# Designing an antibody interface against CusF

The target is the cation efflux system protein CusF from an unclassified Variovorax: MAEGKVESVEPDSITISHGPVPSLKWPSMTMGFSKPDANAFAEVKPGDTVRFEFKEGGPMGYELLTVQRVQPGAKQ

The starting antibody Fv, with heavy (HC) and light (LC) chains each numbered sequentially, is: VH: QVQLQQSGAELARPGASVKLSCKASGYTFTSAIIQWLKQRPGQGLEWIGAIIPGSGTTKFTQKFKDKATLTADKSSTTAYMQLSSLASEDSAVYYCARQNLFYPRLDYWGQGTTLTVSS VL: QAVVTQESALTTSPGETVTLTCRSSTGAITEYHYVNWVQEKPDHLFTGLIGGTSNRLPGVPARFSGSLIGDKAALIITGAQTEDEAIYFCALQEHIVSVFGGGTKLTVL

Predicted complex (target, then binder):
Amino acid sequence: MAEGKVESVEPDSITISHGPVPSLKWPSMTMGFSKPDANAFAEVKPGDTVRFEFKEGGPMGYELLTVQRVQPGAKQ
Amino acid sequence: QVQLQQSGAELARPGASVKLSCKASGYTFTSAIIQWLKQRPGQGLEWIGAIIPGSGTTKFTQKFKDKATLTADKSSTTAYMQLSSLASEDSAVYYCARQNLFYPRLDYWGQGTTLTVSS
Amino acid sequence: QAVVTQESALTTSPGETVTLTCRSSTGAITEYHYVNWVQEKPDHLFTGLIGGTSNRLPGVPARFSGSLIGDKAALIITGAQTEDEAIYFCALQEHIVSVFGGGTKLTVL
């Protein structure tokens, strides 16, 4: 589970500026994540803060499993 | 094969503007960030800023936020940097470089564009 | 704002192991920092070497490796070759913002 701000949404990917992911020893980074299909996560817009899960995927790097928009004032 | 082909040398007068281009090929243009760097003779690299081509989102160092404008044209897969209010200290070689979004690495570089600002 | 510091120059000989370092003014460089290493050869030929501290880019010779040593990032060239004579830059990156070091000129004699 990671958290970040959506920078862009493309037909096959979402770009997220995310905070650190300690379990993977990732720093704060801006990364692209593949969508499972072009219609996945249609509610997600640039500017949204999201919590998301992903898996390592073949040649595209990482694929999104879940994306949840975070409401202002949500728990840490 | 990934290539970043930069525009040719520029000669400009003080106070003018110039627009430098960086034509990307060999990859999906929106799969990477384009970064821009400055190198004056005998100096190290100075980071100017970067653009996310998919959204047009940009970031700059404070030094360059009023000097440089970055744009990207997805249809021509070309990134642009405009430098305004040119002065002698803007004379340098300017590079574009690619950072892959899926494997964040600063992997491919353009050949550089030489800008000469002369009075 | 961070200042990234590198050795200004190092000299080595063919076959020797040489270590180039990269230090941040804001504190230790850790696994939570994103470090790039870039090589500049004559005529402004820039080639990416390392991303994410230790991940060698495709096509980069195996003699190049990256790591953390103490509070610094390091580029290690194991068995330096004459064609490794170049300027080496490190850059710390957060999201899409990078801070470059001044570069280390490596001479191989």

All structures and binding changes here are computational predictions, not measurements.

## The HC loops and the first LC loop

Trial 1 changes HC Ile52 to Val, HC Leu101 to Phe and HC Phe102 to Ile, and is predicted to diminish binding sharply. In the baseline, meaning the best design so far, HC Ile52 rests against target Glu7. HC Leu101 lies on target Thr15, Thr30 and Met31, its backbone hydrogen-bonded to that of Gly32, while HC Phe102 covers target Ser13, Gly32 and Phe33. The variant cannot be placed reliably on the target, and no single replacement can be blamed.

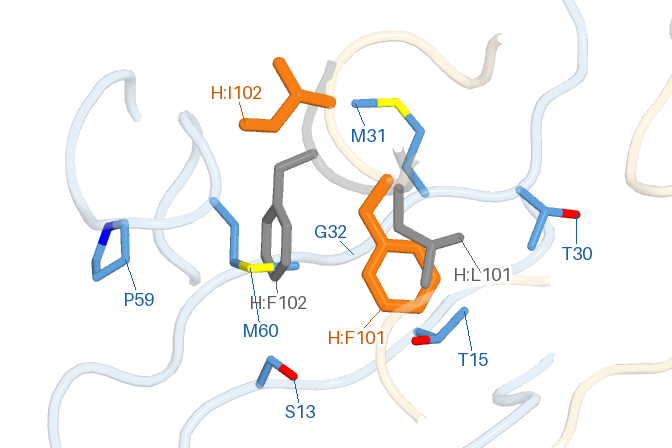
HC Leu101 to Phe and HC Phe102 to Ile near target Thr15, Met31 and Gly32, with old side chains gray, new ones orange and target residues blue. The close-ups each come from a single predicted structure, whose polar contacts are dashed; the description keeps to bonds found in a majority of the models.

Trial 2, HC Thr30 to Ile with LC Tyr32 to Ile, is expected to hurt. HC Thr30 originally meets target Glu10, and LC Tyr32 grazes target Pro22, Trp26 and Pro27. Losing a hydroxyl beside an acid, or a ring beside prolines, may be costly, but the new complex is too uncertain to tell.

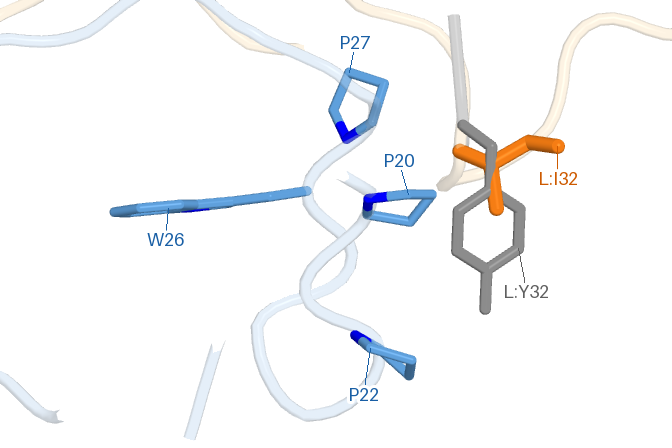
LC Tyr32 to Ile near target Pro22, Trp26 and Pro27.

For trial 3, HC Ser55 to Lys and LC Glu31 to Asp, the predicted effect is negative. The serine lightly touches target Glu7 and Ser8, and the glutamate lies against target Lys25. Lysine might crowd the first site, or the shorter aspartate might fall short at the second, though no dependable structure confirms either.

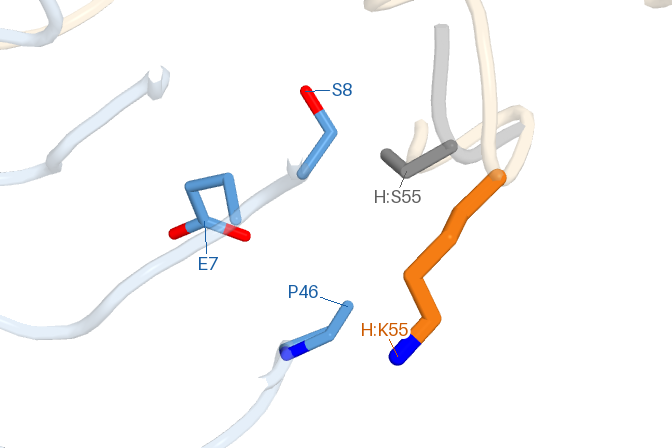
HC Ser55 to Lys beside target Glu7, Ser8 and Pro46.

Trial 4, HC Ser31 to His, is predicted to boost binding. Serine has no stable target contact, whereas histidine hydrogen-bonds to target Asp12. Its longer side chain probably brings a donor within reach of the carboxylate. This replacement enters the baseline.

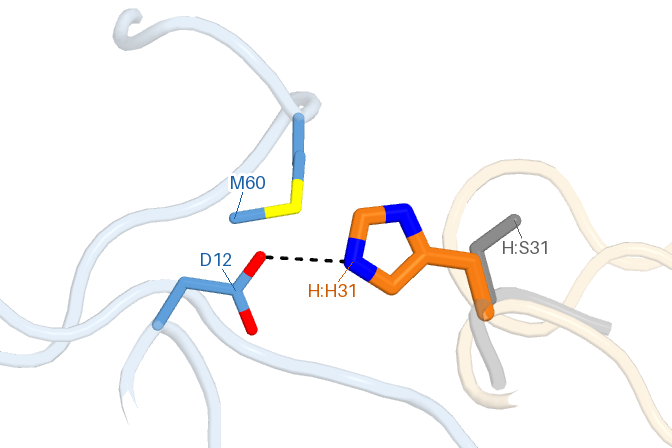
HC Ser31 to His with target Asp12 and Met60.

## Around target Glu7 and Met29

Trial 5 combines HC Thr57 to Val with HC Pro104 to Ala, leaving predicted binding about the same. Valine, like threonine, only brushes target Glu7. Alanine keeps proline's contact with target Met29 but loses Met31. Elsewhere, HC Phe102 loses packing while HC Ile33 and HC Leu101 gain some, so the shifts may cancel. Neither replacement is kept.

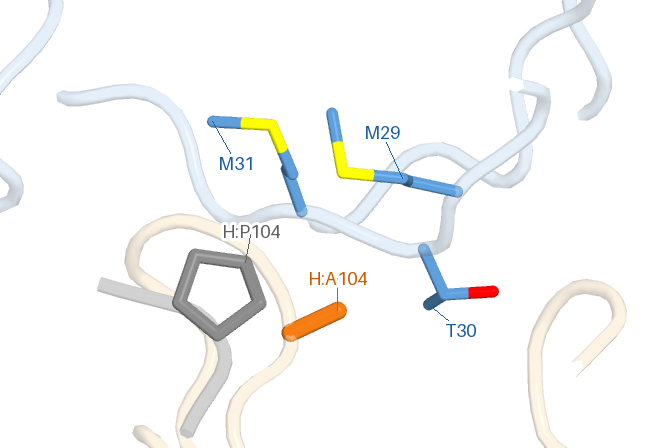
HC Pro104 to Ala beside target Met29, Thr30 and Met31.

In trial 6, HC Ile52 to Lys is expected to reduce affinity greatly. Isoleucine packs against target Glu7, and with lysine no trustworthy binding arrangement emerges. A nearby acid does not guarantee a salt bridge: this site may instead need a nonpolar shape that fits against the glutamate's carbon atoms.

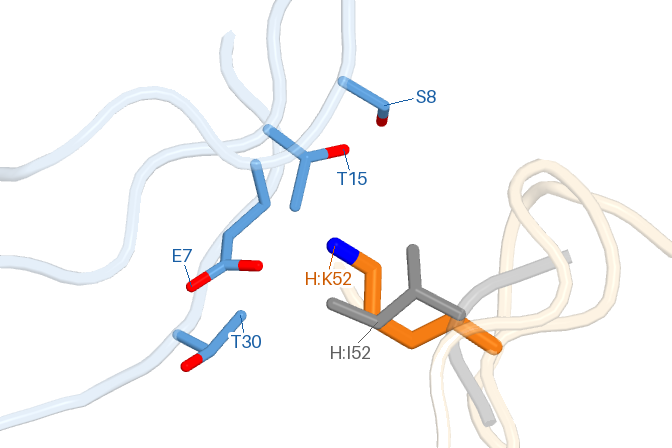
HC Ile52 to Lys near target Glu7, Ser8, Thr15 and Thr30.

Trial 7, HC Thr57 to Arg, has an essentially neutral predicted effect. Arginine turns a marginal contact with target Glu7 into packing and a salt bridge. However, it also approaches the positive target Lys5, and LC His95 loses its hydrogen bonds to target Thr30 and the Met29 backbone. These costs plausibly offset the gain, and the baseline stands.

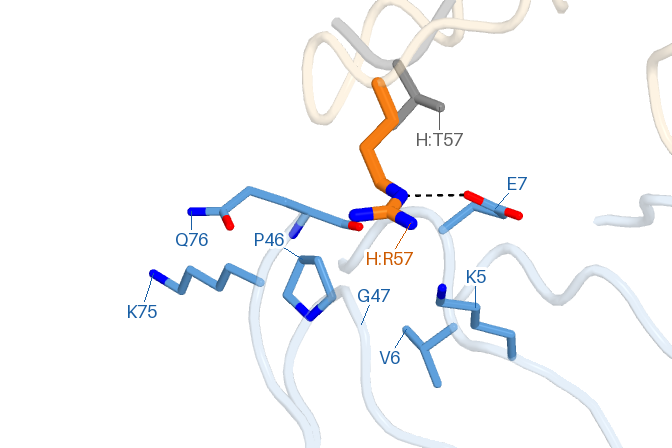
HC Thr57 to Arg near target Lys5, Glu7 and Pro46.

Trial 8 changes LC Tyr32 to Leu and LC His95 to Leu, with little expected change in affinity. LC Leu32 remains at the margin of the interface. LC Leu95 preserves packing against target Ser17, Ser28 and Met29, and exchanges histidine's hydrogen bonds for one between its backbone and that of target Ser28. The histidine therefore seems replaceable, but the pair is not adopted.

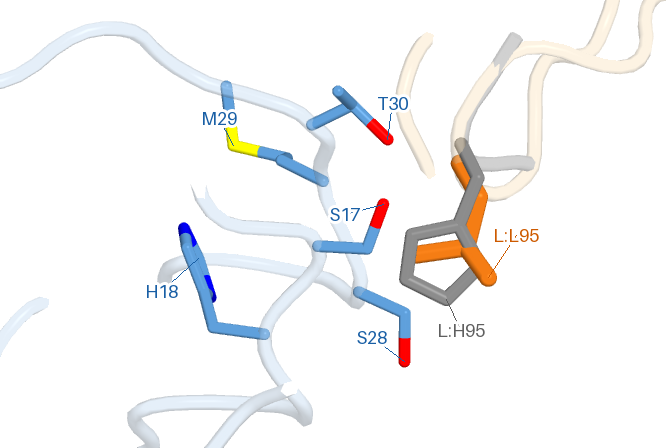
LC His95 to Leu with target Ser17, Ser28 and Met29.

## The target's Thr30 strand and neighbouring surfaces

Trial 9, HC Leu101 to Gln, is predicted to diminish binding severely. Leucine contacts target Thr15 and Thr30 and makes the backbone hydrogen bond to target Gly32. The glutamine variant has no reliably modelled position. One possibility is that burying its polar amide without suitable partners disturbs this backbone pairing.

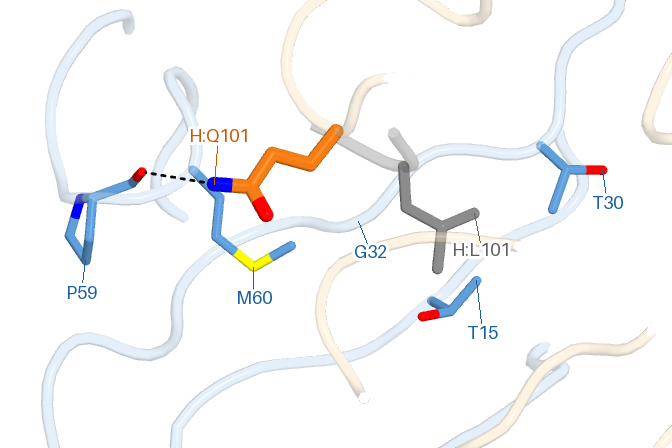
HC Leu101 to Gln near target Thr15, Thr30 and Gly32.

Trial 10 pairs HC Ser55 to Phe with LC His33 to Trp, and the predicted effect is strongly negative. In the current baseline, HC Ser55 hydrogen-bonds to the target Glu7 backbone and touches Ser8. Phenylalanine contacts target Ser8 and Pro46 but lacks that bond, and HC Pro104 loses target Met29. Either residue at LC 33 merely skims target Pro27. Exchanging a small hydroxyl for a bulky ring may be the problem, despite new polar contacts elsewhere with target Glu7 and Glu10, but the replacements are not separated.

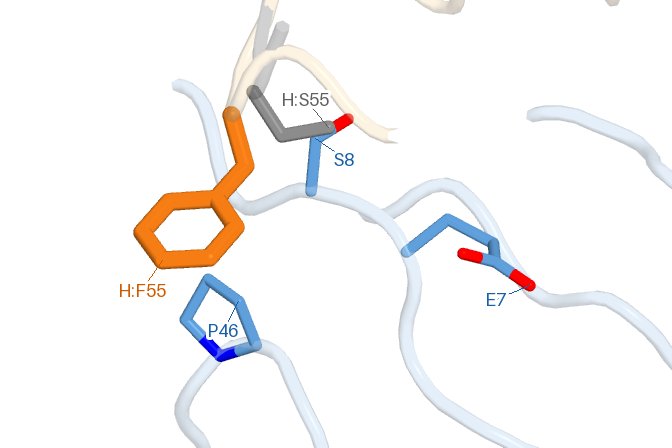
HC Ser55 to Phe beside target Glu7, Ser8 and Pro46.

Trial 11, HC Leu106 to Ile with LC Ile96 to Tyr, is expected to enhance affinity. HC 106 has no persistent target contact before or after, and tyrosine lies on target Thr30 as isoleucine does. The neighbouring LC His95 moves its hydrogen bonding from target Met29 and Thr30 to the His18 backbone. These contacts do not clearly explain the gain. Both replacements join the baseline.

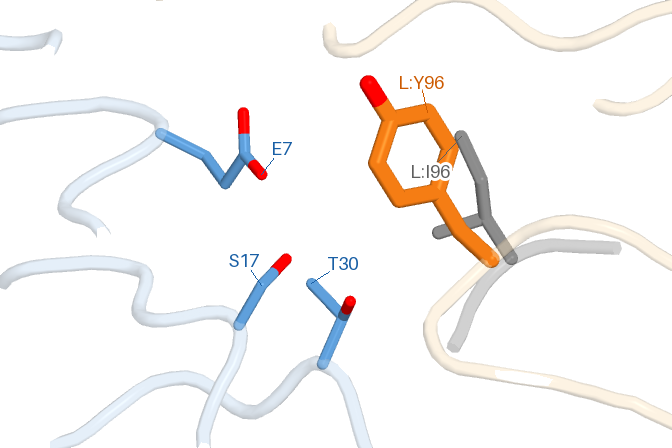
LC Ile96 to Tyr with target Glu7, Ser17 and Thr30.

In trial 12, HC Gly54 to Ala and HC Phe102 to Tyr are together expected to hurt. Alanine firms up a faint contact with target Glu10. Tyrosine retains target Met60 but loses phenylalanine's contacts with Ser13, Gly32 and Phe33. Its hydroxyl may fit poorly there, although losing glycine's flexibility could also matter.

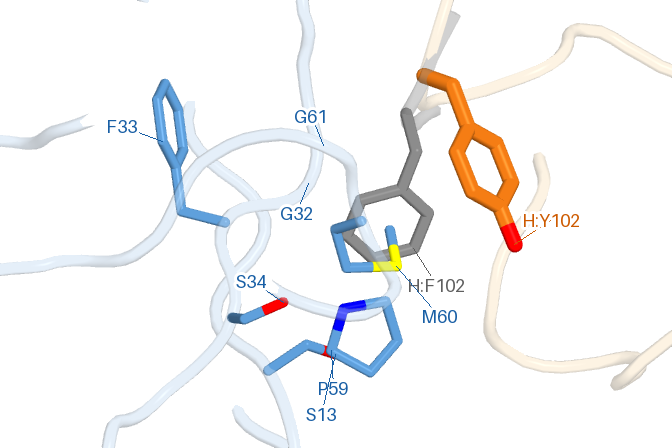
HC Phe102 to Tyr near target Ser13, Gly32, Phe33 and Met60.

## The edges and centre of the interface

Trial 13 brings together HC Ala32 to Gly, HC Thr57 to Arg and LC Tyr32 to Phe, and is predicted to boost binding. HC 32 still makes no steady contact. Arginine again forms a salt bridge with target Glu7 near Lys5, and the LC 32 ring shifts from target Pro20 to Pro22. HC Ser55 now reaches target Pro46, while LC Tyr96 adds packing against target Glu7 and a backbone hydrogen bond to target Thr30. Since arginine alone is neutral in trial 7, the gain probably involves its companions or the altered baseline. All three are carried forward.

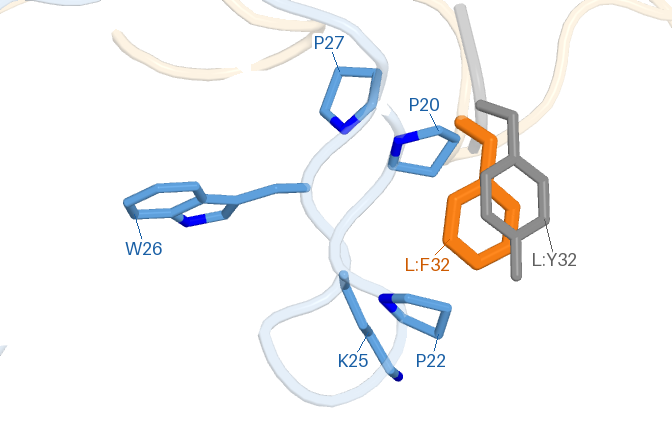
LC Tyr32 to Phe near target Pro20, Pro22 and Trp26.

Trial 14, HC Ile33 to Leu with HC Arg57 to Ser, is expected to reduce affinity. Leucine loses isoleucine's contact with target Thr30, and serine gives up the salt bridge to target Glu7. HC Leu101 also loses target Thr30 and Met31. Altered branching, lost charge or both may outweigh the contacts gained by HC His31 and HC Tyr103.

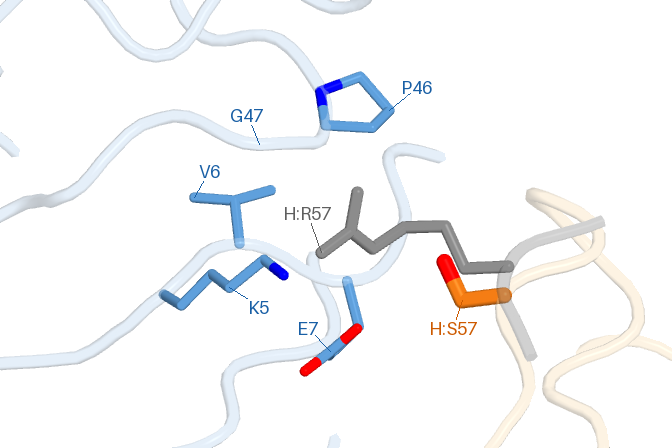
HC Arg57 to Ser near target Lys5 and Glu7.

Trial 15, HC Leu101 to Gly, leaves predicted binding roughly unchanged. Packing against target Thr15, Thr30 and Met31 disappears, yet the backbone hydrogen bond to target Gly32 survives. Comparison with glutamine, although on a different baseline, suggests that an unsuitable side chain costs more here than an absent one. Leucine stays.

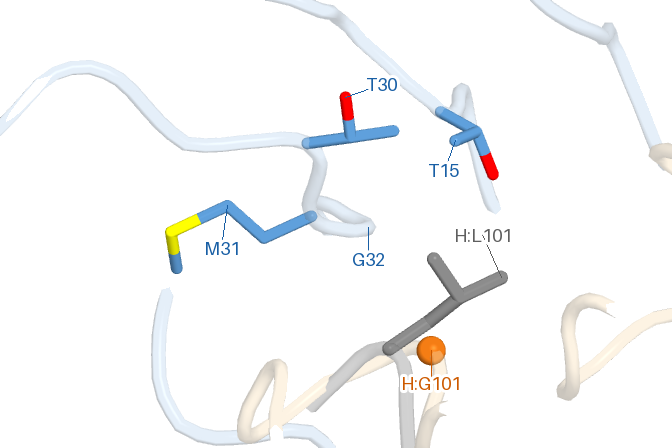
HC Leu101 to Gly with target Thr15, Thr30, Met31 and Gly32.

## The whole interface

The best design comes from trial 13 and is predicted to bind far better than the start: VH: QVQLQQSGAELARPGASVKLSCKASGYTFTHGIIQWLKQRPGQGLEWIGAIIPGSGRTKFTQKFKDKATLTADKSSTTAYMQLSSLASEDSAVYYCARQNLFYPRIDYWGQGTTLTVSS VL: QAVVTQESALTTSPGETVTLTCRSSTGAITEFHYVNWVQEKPDHLFTGLIGGTSNRLPGVPARFSGSLIGDKAALIITGAQTEDEAIYFCALQEHYVSVFGGGTKLTVL

It carries HC Ser31 to His, HC Ala32 to Gly, HC Thr57 to Arg, HC Leu106 to Ile, LC Tyr32 to Phe and LC Ile96 to Tyr.

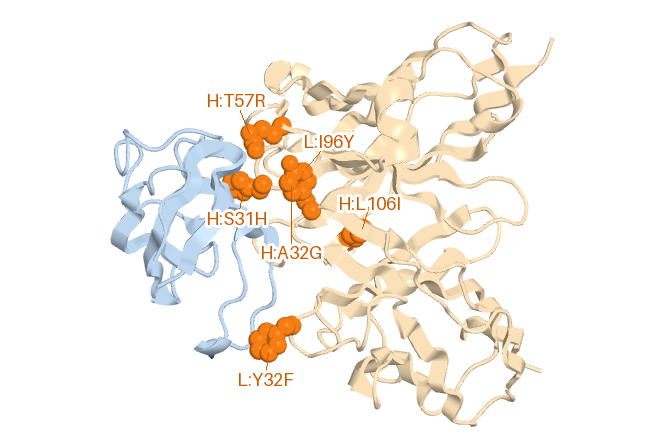
The final complex, with the target pale blue, the binder pale orange and side chains that differ from the start as orange spheres.

Along the target's acidic stretch, the predictions favor histidine at HC 31 for hydrogen bonding to Asp12, the only gain traced to a single replacement. Beside target Glu7 they favor nonpolar isoleucine at HC 52 and, less certainly, small polar serine at HC 55. Arginine at HC 57 supplies a salt bridge but accompanies a gain only in combination.

Along target Ser28 to Gly32, they favor a backbone hydrogen bond from HC 101, where leucine or glycine serves, with packing from HC Ile33, HC Phe102 and histidine or leucine at LC 95. Aromatic LC Tyr96 on target Thr30 and LC Phe32 on target Pro22 belong to favorable combinations, with their individual contributions unresolved.

The clearest things to avoid are lysine at HC 52 and glutamine at HC 101. Large side chains at HC 55 and replacements of HC Phe102 also look unfavorable, though that evidence comes only from combined changes.